# A nanobody against an ABM domain-containing protein

Our target is an ABM domain-containing protein from Pseudomonadota.

Target sequence: MTLKLIAEDFIQPEHLNAVLPLYQELVEKTRSESGCIAYDLYHDHKQKGHFVFIEEWMSREALDLHVQSEHFQRLVPLIDQYQIQAGRFTHLHRFEVLLSNKE

Starting nanobody, numbered sequentially along the chain: QVQLVESGGGMVQPGGSLRLSCAASGFQDDIDMTSWVRRAPGKGPEWVSTIFSEEDYTNYADSVKGRFTISRDNAKNTLYLQMNSLKPEDTALYYCAAIDEYRKRFHWGQGTQVTVSS

The predicted pose of the binder on its target:
């Protein structure tokens, strides 16, 4: 089954201009990975610098290849230099499906 | 707790060599990714190199390929950056970074200064 992830970053608001091009490249190159089903970035309009990725990967192996990619290795540490606090990952398969619109 | 301590920086003339070390403690990752990032005076951060402990997979920025070698001693939990043929543009504060798989975040050292000047 696919892996679904929510990832959150908390970027220093004064550095958004430096970070946004890094995010743009990360999203573009990540979406080109064959194992990437979805990779969408959202900015919290009520909290400047709070970003959320909503991600779907074909498998754990696909996610491992993403972490090993040149763009991850280069861009993610650069983005992390601008974080206020540690980001968060949530693997949705850790949670029991309670309500679903699946067939 | 994860701690990273860099050492080995200093002053060197162009064409010289330095070896940076990063002593790590507290890592228990399934995927052990570690990196060097540098900040030159007046510039933002620049990625230098990454190593995965498994199979010695390494990647380098184009500006350092052929001159820098990243390595790791798993017994000592220490990351190294061998820098040869140093140039004035390599002058920077060099940070090591490591990802904690349980929290999916980077941990950073305080950096070690490398200065290349004639």
């Amino acid at each position: 089954m696919t892996l679904k992830l929510i990832a959150e970053d908390f970027i220093q608001p004064e550095h958004l201009n430096a970070v946004l091009p890094l995010y743009q490249e990360l999203v573009e190159k990540t979406r080109s990975e064959s194992g990437c089903i979805a990779y969408d970035l959202y900015h919290d309009h009520k909290q400047k610098g709070h970003f959320v990725f909503i991600e779907e990967w074909m498998s754990r192996e696909a996610l491992d290849l993403h972490v090993q990619s040149e763009h991850f290795q280069r861009l993610v540490p650069l983005i992390d230099q601008y974080q206020i606090q540690a980001g968060r990952f949530t693997h949705l398969h850790r949670f029991e499906v309670l309500l679903s619109n699946k067939e | 707790q994860v701690q990273l301590v860099e050492s080995g920086g200093g002053m060197v003339q162009p064409g010289g060599s330095l070896r940076l070390s990063c002593a790590a403690s507290g890592f228990q990752d399934d995927i052990d990714m570690t990196s060097w990032v540098r900040r030159a005076p007046g510039k933002g951060p620049e990625w230098v190199s990454t190593i995965f402990s498994e199979e010695d997979y390494t990647n380098y920025a184009d500006s350092v390929k052929g001159r820098f070698t990243i390595s790791r001693d798993n017994a000592k939990n220490t990351l190294y950056l061998q820098m040869n043929s140093l140039k004035p543009e390599d002058t920077a504060l060099y940070y090591c970074a490591a990802i904690d798989e349980y929290r999916k975040r980077f941990h950073w050292g305080q950096g070690t200064q490398v200065t290349v000047s004639s």

Every structure and outcome here reflects how a prediction model sees the interface, and none comes from the laboratory.

## F106V

We begin in the binder's CDR3 with F106V, which ranks worse than the starting nanobody, our reference. Phe106 rests against the target's helical residues Val76, Pro77 and Asp80. With valine, the binder cannot be placed reliably, so we can only infer that a short, branched side chain covers too little of this patch.

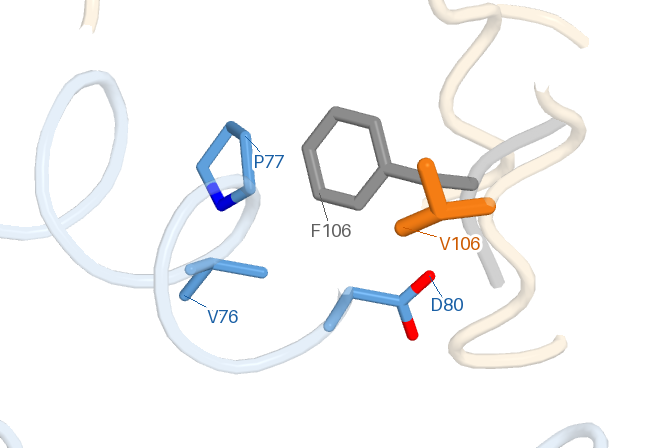
F106V beside target Val76, Pro77 and Asp80, with the old side chain gray, the new one orange and target residues blue. The close-ups each come from a single predicted structure, whose polar contacts are dashed; only those that persist from model to model count as bonds in the text.

## F106K

At the same position, F106K gives a predicted loss. You might expect lysine to pair with the target's Asp80, but no dependable binding geometry emerges. A flexible, charged chain is probably a poor substitute for a ring lying across Val76 and Pro77.

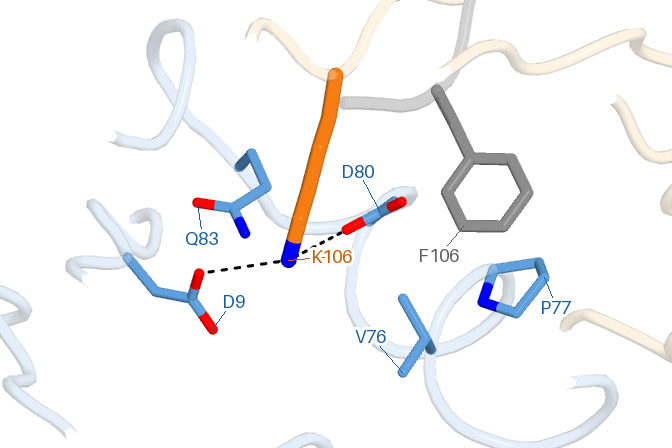
F106K with target Asp9, Val76, Pro77, Asp80 and Gln83.

## T50G, I99W and F106W

Together, T50G, I99W and F106W rank about level with the reference, which we keep. In CDR2, Gly50 only grazes the target's Gln73, where threonine packed. Position 99 in CDR3 has no consistent contact before or after. Trp106 covers the same patch as phenylalanine, suggesting that another aromatic ring can serve there, although opposing effects could be cancelling.

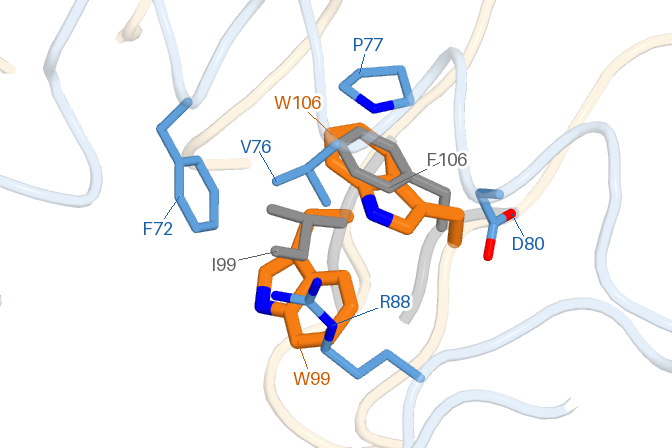
F106W and I99W with target Phe72, Val76, Pro77, Asp80 and Arg88.

## T50N

The replacement T50N is predicted to be damaging. The binder's Thr50 sits against the target's helical Gln73, and with asparagine the complex becomes uncertain. Since glycine was tolerated alongside other changes, the trouble may be accommodating the amide more than losing threonine.

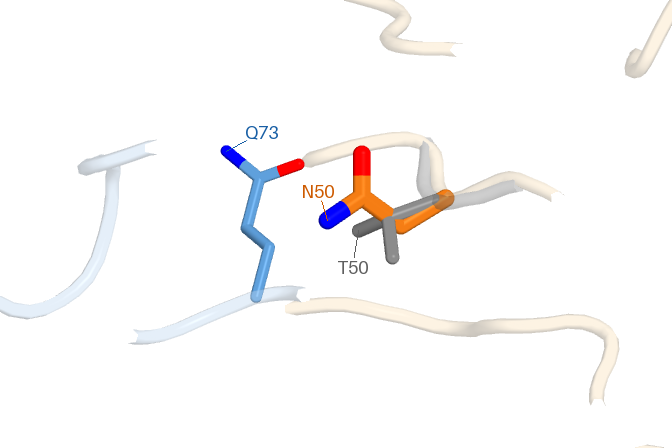
T50N laid onto the reference pose, beside target Gln73.

## R103N

Back in CDR3, R103N ranks worse. Arg103 has no persistent partner on the target in this reference, yet the asparagine design has no reliable placement. The contacts do not explain this result.

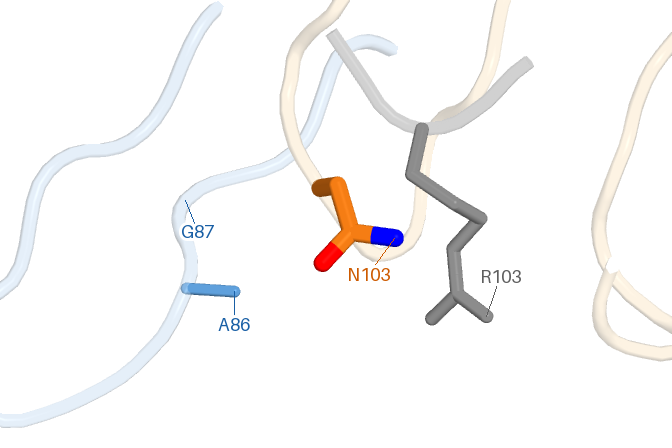
R103N with target Ala86 and Gly87.

## N59T

With N59T, predicted binding is weaker. Asn59 in CDR2 both touches and hydrogen-bonds to the target's Gln73. The new geometry is uncertain, but threonine's hydroxyl lies closer to the backbone and plausibly cannot reproduce the amide's bond.

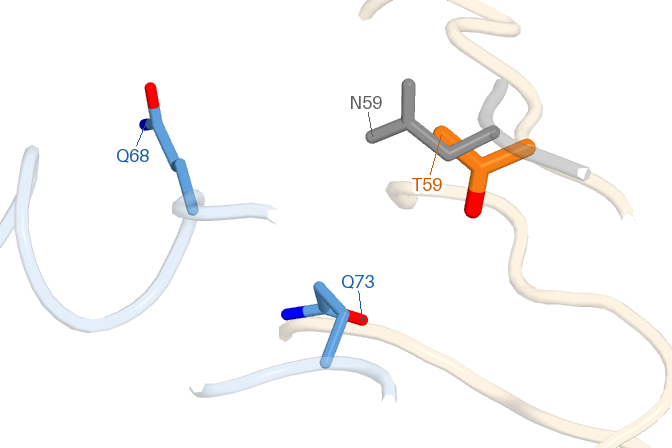
N59T with target Gln68 and Gln73.

## D30S, M33E and D56G

The combination of D30S, M33E and D56G brings a predicted loss. The binder's Asp30 in CDR1 and Asp56 in CDR2 make no lasting contacts, while Met33 in CDR1 leans on the target's Phe72. Putting a charge against that ring is a reasonable suspect, but with simultaneous changes and no trustworthy pose, we cannot assign blame.

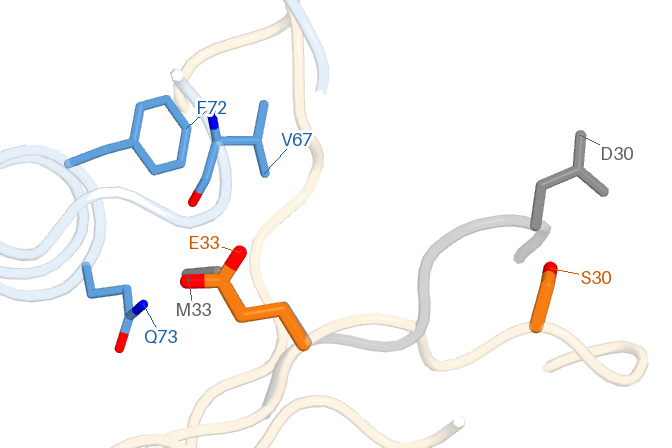
M33E and D30S laid onto the reference pose, with target Val67, Phe72 and Gln73.

## F52L

Now take F52L, in CDR2. It ranks better and becomes the reference. Phe52 lay against the target's Val67, Gln68 and Gln73; leucine keeps the glutamines and lets go of Val67. In the framework, Val37 picks up the target's Gln81, while Trp47 stops packing against Gln73. Perhaps a smaller hydrophobic side chain lets the binder settle more comfortably on this helical surface.

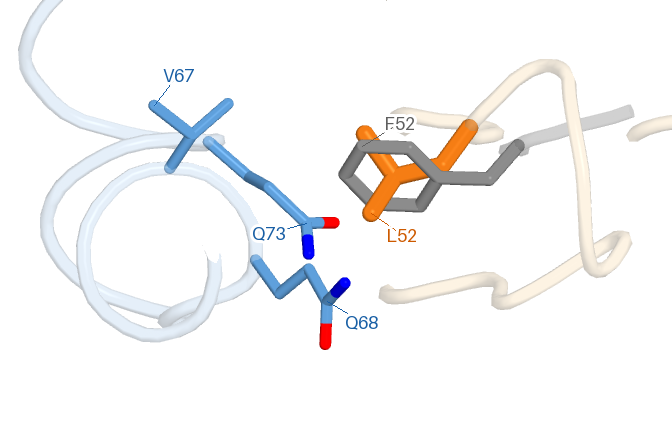
F52L with target Val67, Gln68 and Gln73.

## L52W

From that new reference, L52W produces a large predicted loss. Leucine's fit against the target's Gln68 and Gln73 gives way to an unresolved arrangement. Given that leucine also outranks phenylalanine, the likely lesson is that this site has limited room for bulky rings.

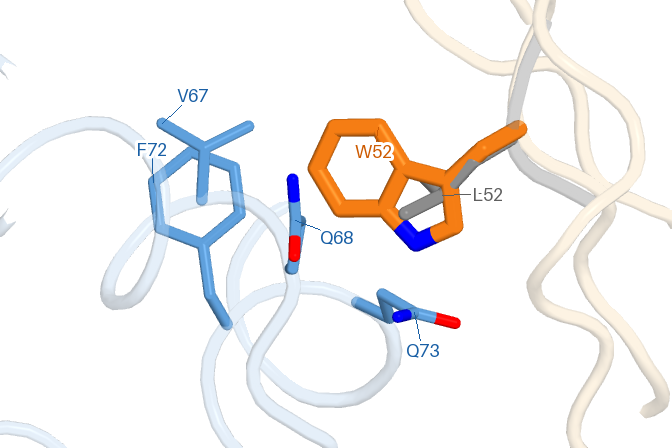
L52W laid onto the reference pose, with target Val67, Gln68, Phe72 and Gln73.

## S35W

In CDR1, S35W ranks far worse. The binder's small Ser35 already reaches the target's Pro77, so there is probably no space for an indole. No convincing complex is predicted, which leaves crowding as an inference.

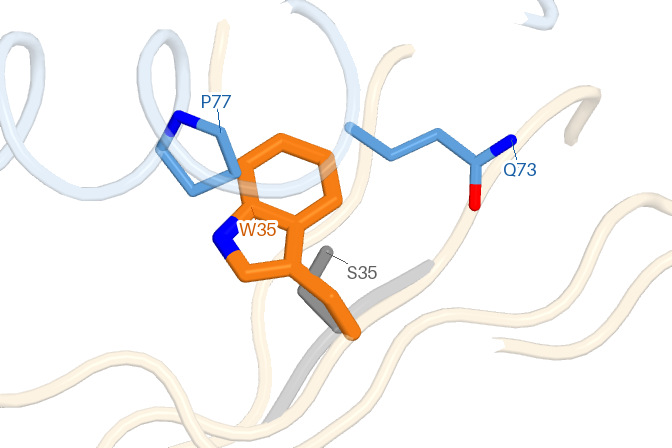
S35W laid onto the reference pose, with target Gln73 and Pro77.

## Y57W

Exchanging aromatics with Y57W weakens predicted binding. Tyr57 in CDR2 has no regular contact with the target, and the tryptophan design cannot be positioned with confidence. We have no explanation from the contacts here.

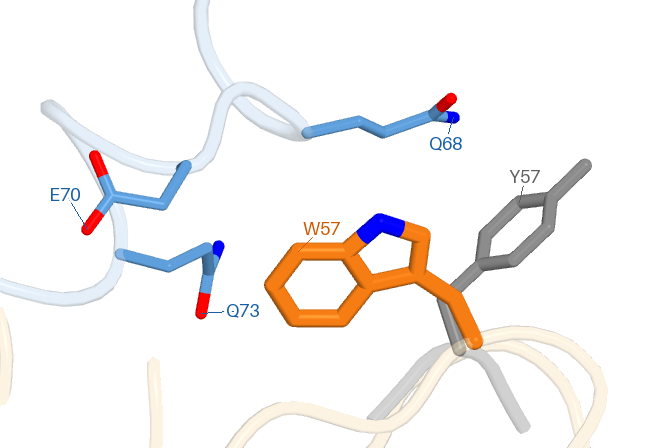
Y57W with target Gln68, Glu70 and Gln73.

## L52E

Returning to position 52, L52E is predicted to be severely damaging. Leucine's neighbors on the target, Gln68 and Gln73, are polar, yet glutamate yields no settled pose. Glutamines also offer methylene groups for packing, and burying a charge there may cost more than hydrogen bonds could repay. Leucine stays.

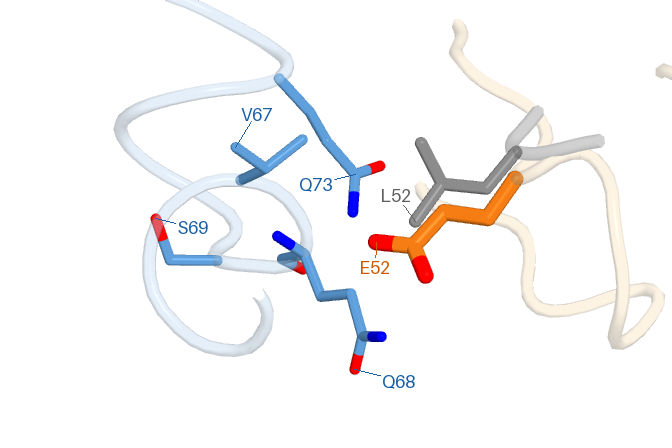
L52E laid onto the reference pose, with target Val67, Gln68, Ser69 and Gln73.

## K104F

In CDR3, K104F gives a predicted gain, and we carry it forward with Leu52. Both lysine and phenylalanine lie against Phe89, on a strand of the target. A ring presumably offers that aromatic partner a broader nonpolar surface, with no charge to accommodate. Elsewhere, the binder's Trp47 regains its packing with Gln73, and its Trp108 loses packing with Asp80.

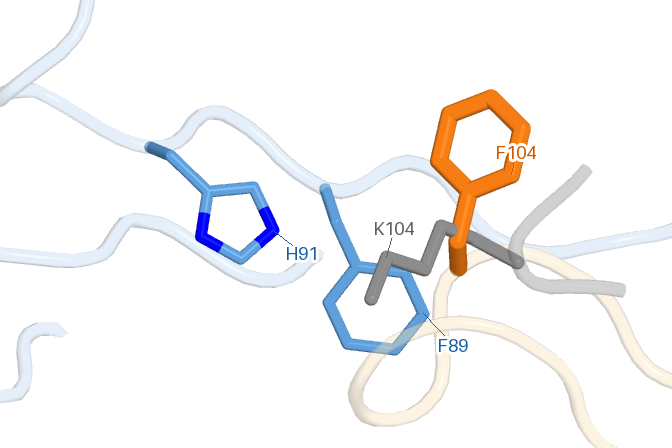
K104F with target Phe89 and His91.

## I99L, R103T and R105N

Changing CDR3 with I99L, R103T and R105N gives a design that ranks far better, and all three enter the reference. Leu99 brushes the target's Val67 and Phe72, where isoleucine had no stable contact. By this stage Arg103 had a salt bridge to the target's Glu55 and lay against Phe72 and Phe89; threonine retains only a glancing touch on Phe89.

Arg105, meanwhile, had no steady partner, whereas Asn105 nestles against the target's loop at Ala86 and Gly87 and hydrogen-bonds to the Gly87 backbone. A short amide suits exposed backbone, making this an attractive explanation, but no design isolates it. Notice that the gain comes despite a lost salt bridge.

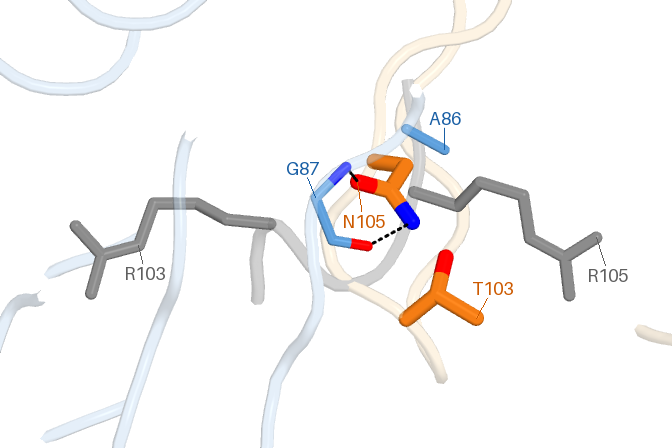
R103T and R105N with target Ala86 and Gly87, the old binder laid onto the new pose.

## Q28T

Over in CDR1, Q28T is predicted to be tolerated, with essentially no change in rank. Neither glutamine nor threonine engages the target consistently, which fits a position outside the interface. The reference keeps Gln28.

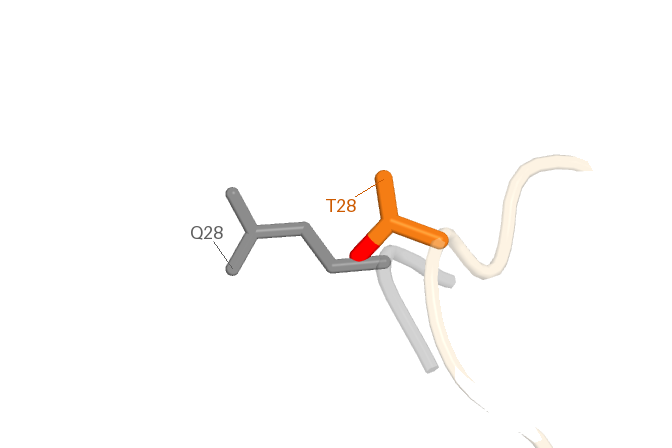
Q28T, with no target residue near enough to be drawn.

## F106K

On the present reference, F106K causes a large predicted loss. This time we can inspect the contacts: lysine forms salt bridges with the target's Asp9 and Asp80, but gives up Val76 and Pro77. The binder shifts, its Met33 moves from Val67 toward Gln73, Val76 and Pro77, and its Asn105 loses the bond to Gly87. The new charge pairs apparently cannot compensate for the lost ring and the disturbed loop contact.

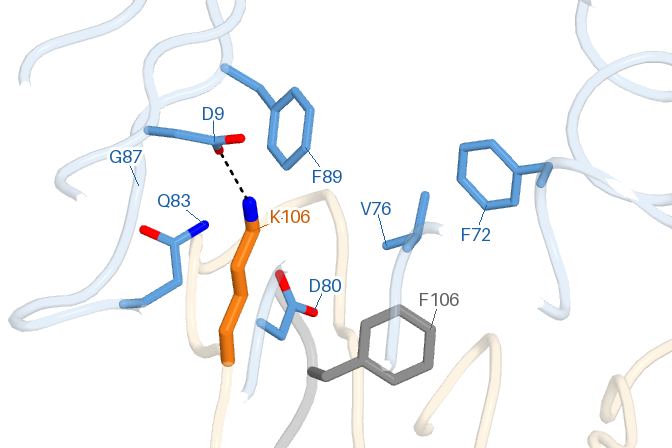
F106K with target Asp9, Phe72, Val76, Asp80, Gln83, Gly87 and Phe89.

## M33A

With M33A, the design ranks worse. The binder's Met33 reaches the target's Val67 and Phe72, and alanine holds neither. Packing also drops away between binder Trp47 and target Gln73, and between binder Asn105 and the target's loop. Methionine's long nonpolar chain may therefore help seat the wider interface.

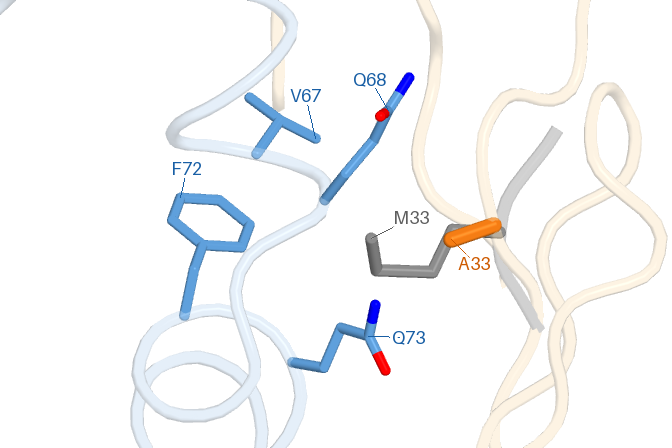
M33A with target Val67, Gln68, Phe72 and Gln73.

## M33S, L99Y and N105A

Combining M33S, L99Y and N105A makes predicted binding weaker. Ser33 hydrogen-bonds to the target's Gln73, and Tyr99 takes over methionine's contacts with Val67 and Phe72. Ala105, however, lets go of the target's loop, the pose moves, and the binder's Trp47 loses its bond to the Gln73 backbone. The new contacts seem not to repay those losses, though we cannot single out one replacement.

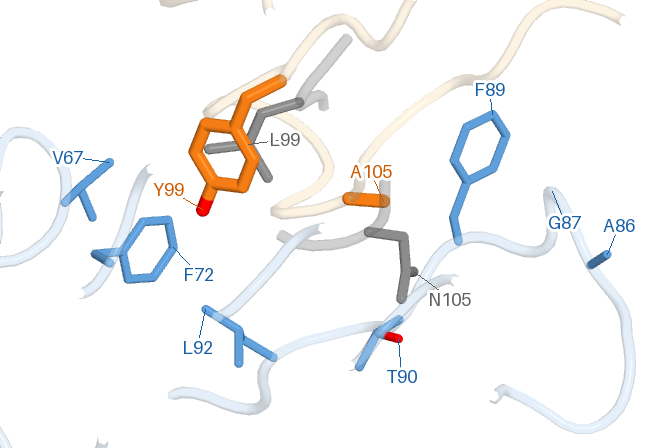
N105A and L99Y with target Val67, Phe72, Ala86, Gly87, Phe89, Thr90 and Leu92.

## The final design: F52L, I99L, R103T, K104F and R105N

Our best design carries F52L, I99L, R103T, K104F and R105N. It ranks far better than the start, and its interface is predicted with confidence.

Final sequence: QVQLVESGGGMVQPGGSLRLSCAASGFQDDIDMTSWVRRAPGKGPEWVSTILSEEDYTNYADSVKGRFTISRDNAKNTLYLQMNSLKPEDTALYYCAALDEYTFNFHWGQGTQVTVSS

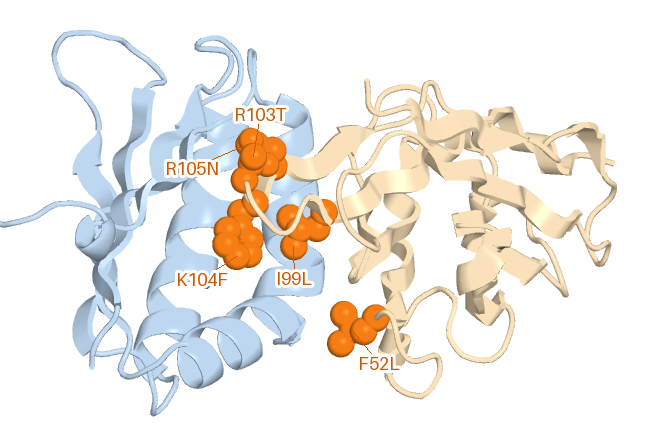
The whole final complex, with the target pale blue, the binder pale orange and side chains that differ from the start as orange spheres.

## What this target wants from a binder

Along the target's helices, the predictions favor nonpolar side chains of suitable size. That means an aromatic at binder position 106 over Val76, Pro77 and Asp80, methionine at 33 against Val67 and Phe72, and leucine at 52 beside Gln68. Beyond the helices, they favor phenylalanine at 104 against the target's Phe89. They also favor asparagine at 105, bonded to the Gly87 backbone, at least in company with Leu99 and Thr103.

The framework carries much of the modelled interface too, although these residues were never varied. The binder's Trp47 bonds to the Gln73 backbone and lies along Arg74 and Leu78, and its Pro45 meets Leu78, Gln81 and Tyr82. Its Arg39 bonds to Gln81, while its Trp108 covers Pro77 and Gln81 and bonds to Asp80.

The predictions disfavor tryptophan at binder positions 35, 52 and 57, glutamate at 52, alanine at 33, and valine or lysine at 106. Near the target's Gln73, they prefer Thr50 to asparagine and Asn59 to threonine. Overall, they favor well-fitted packing and hydrogen bonds to the target's backbone over salt bridges gained at their expense.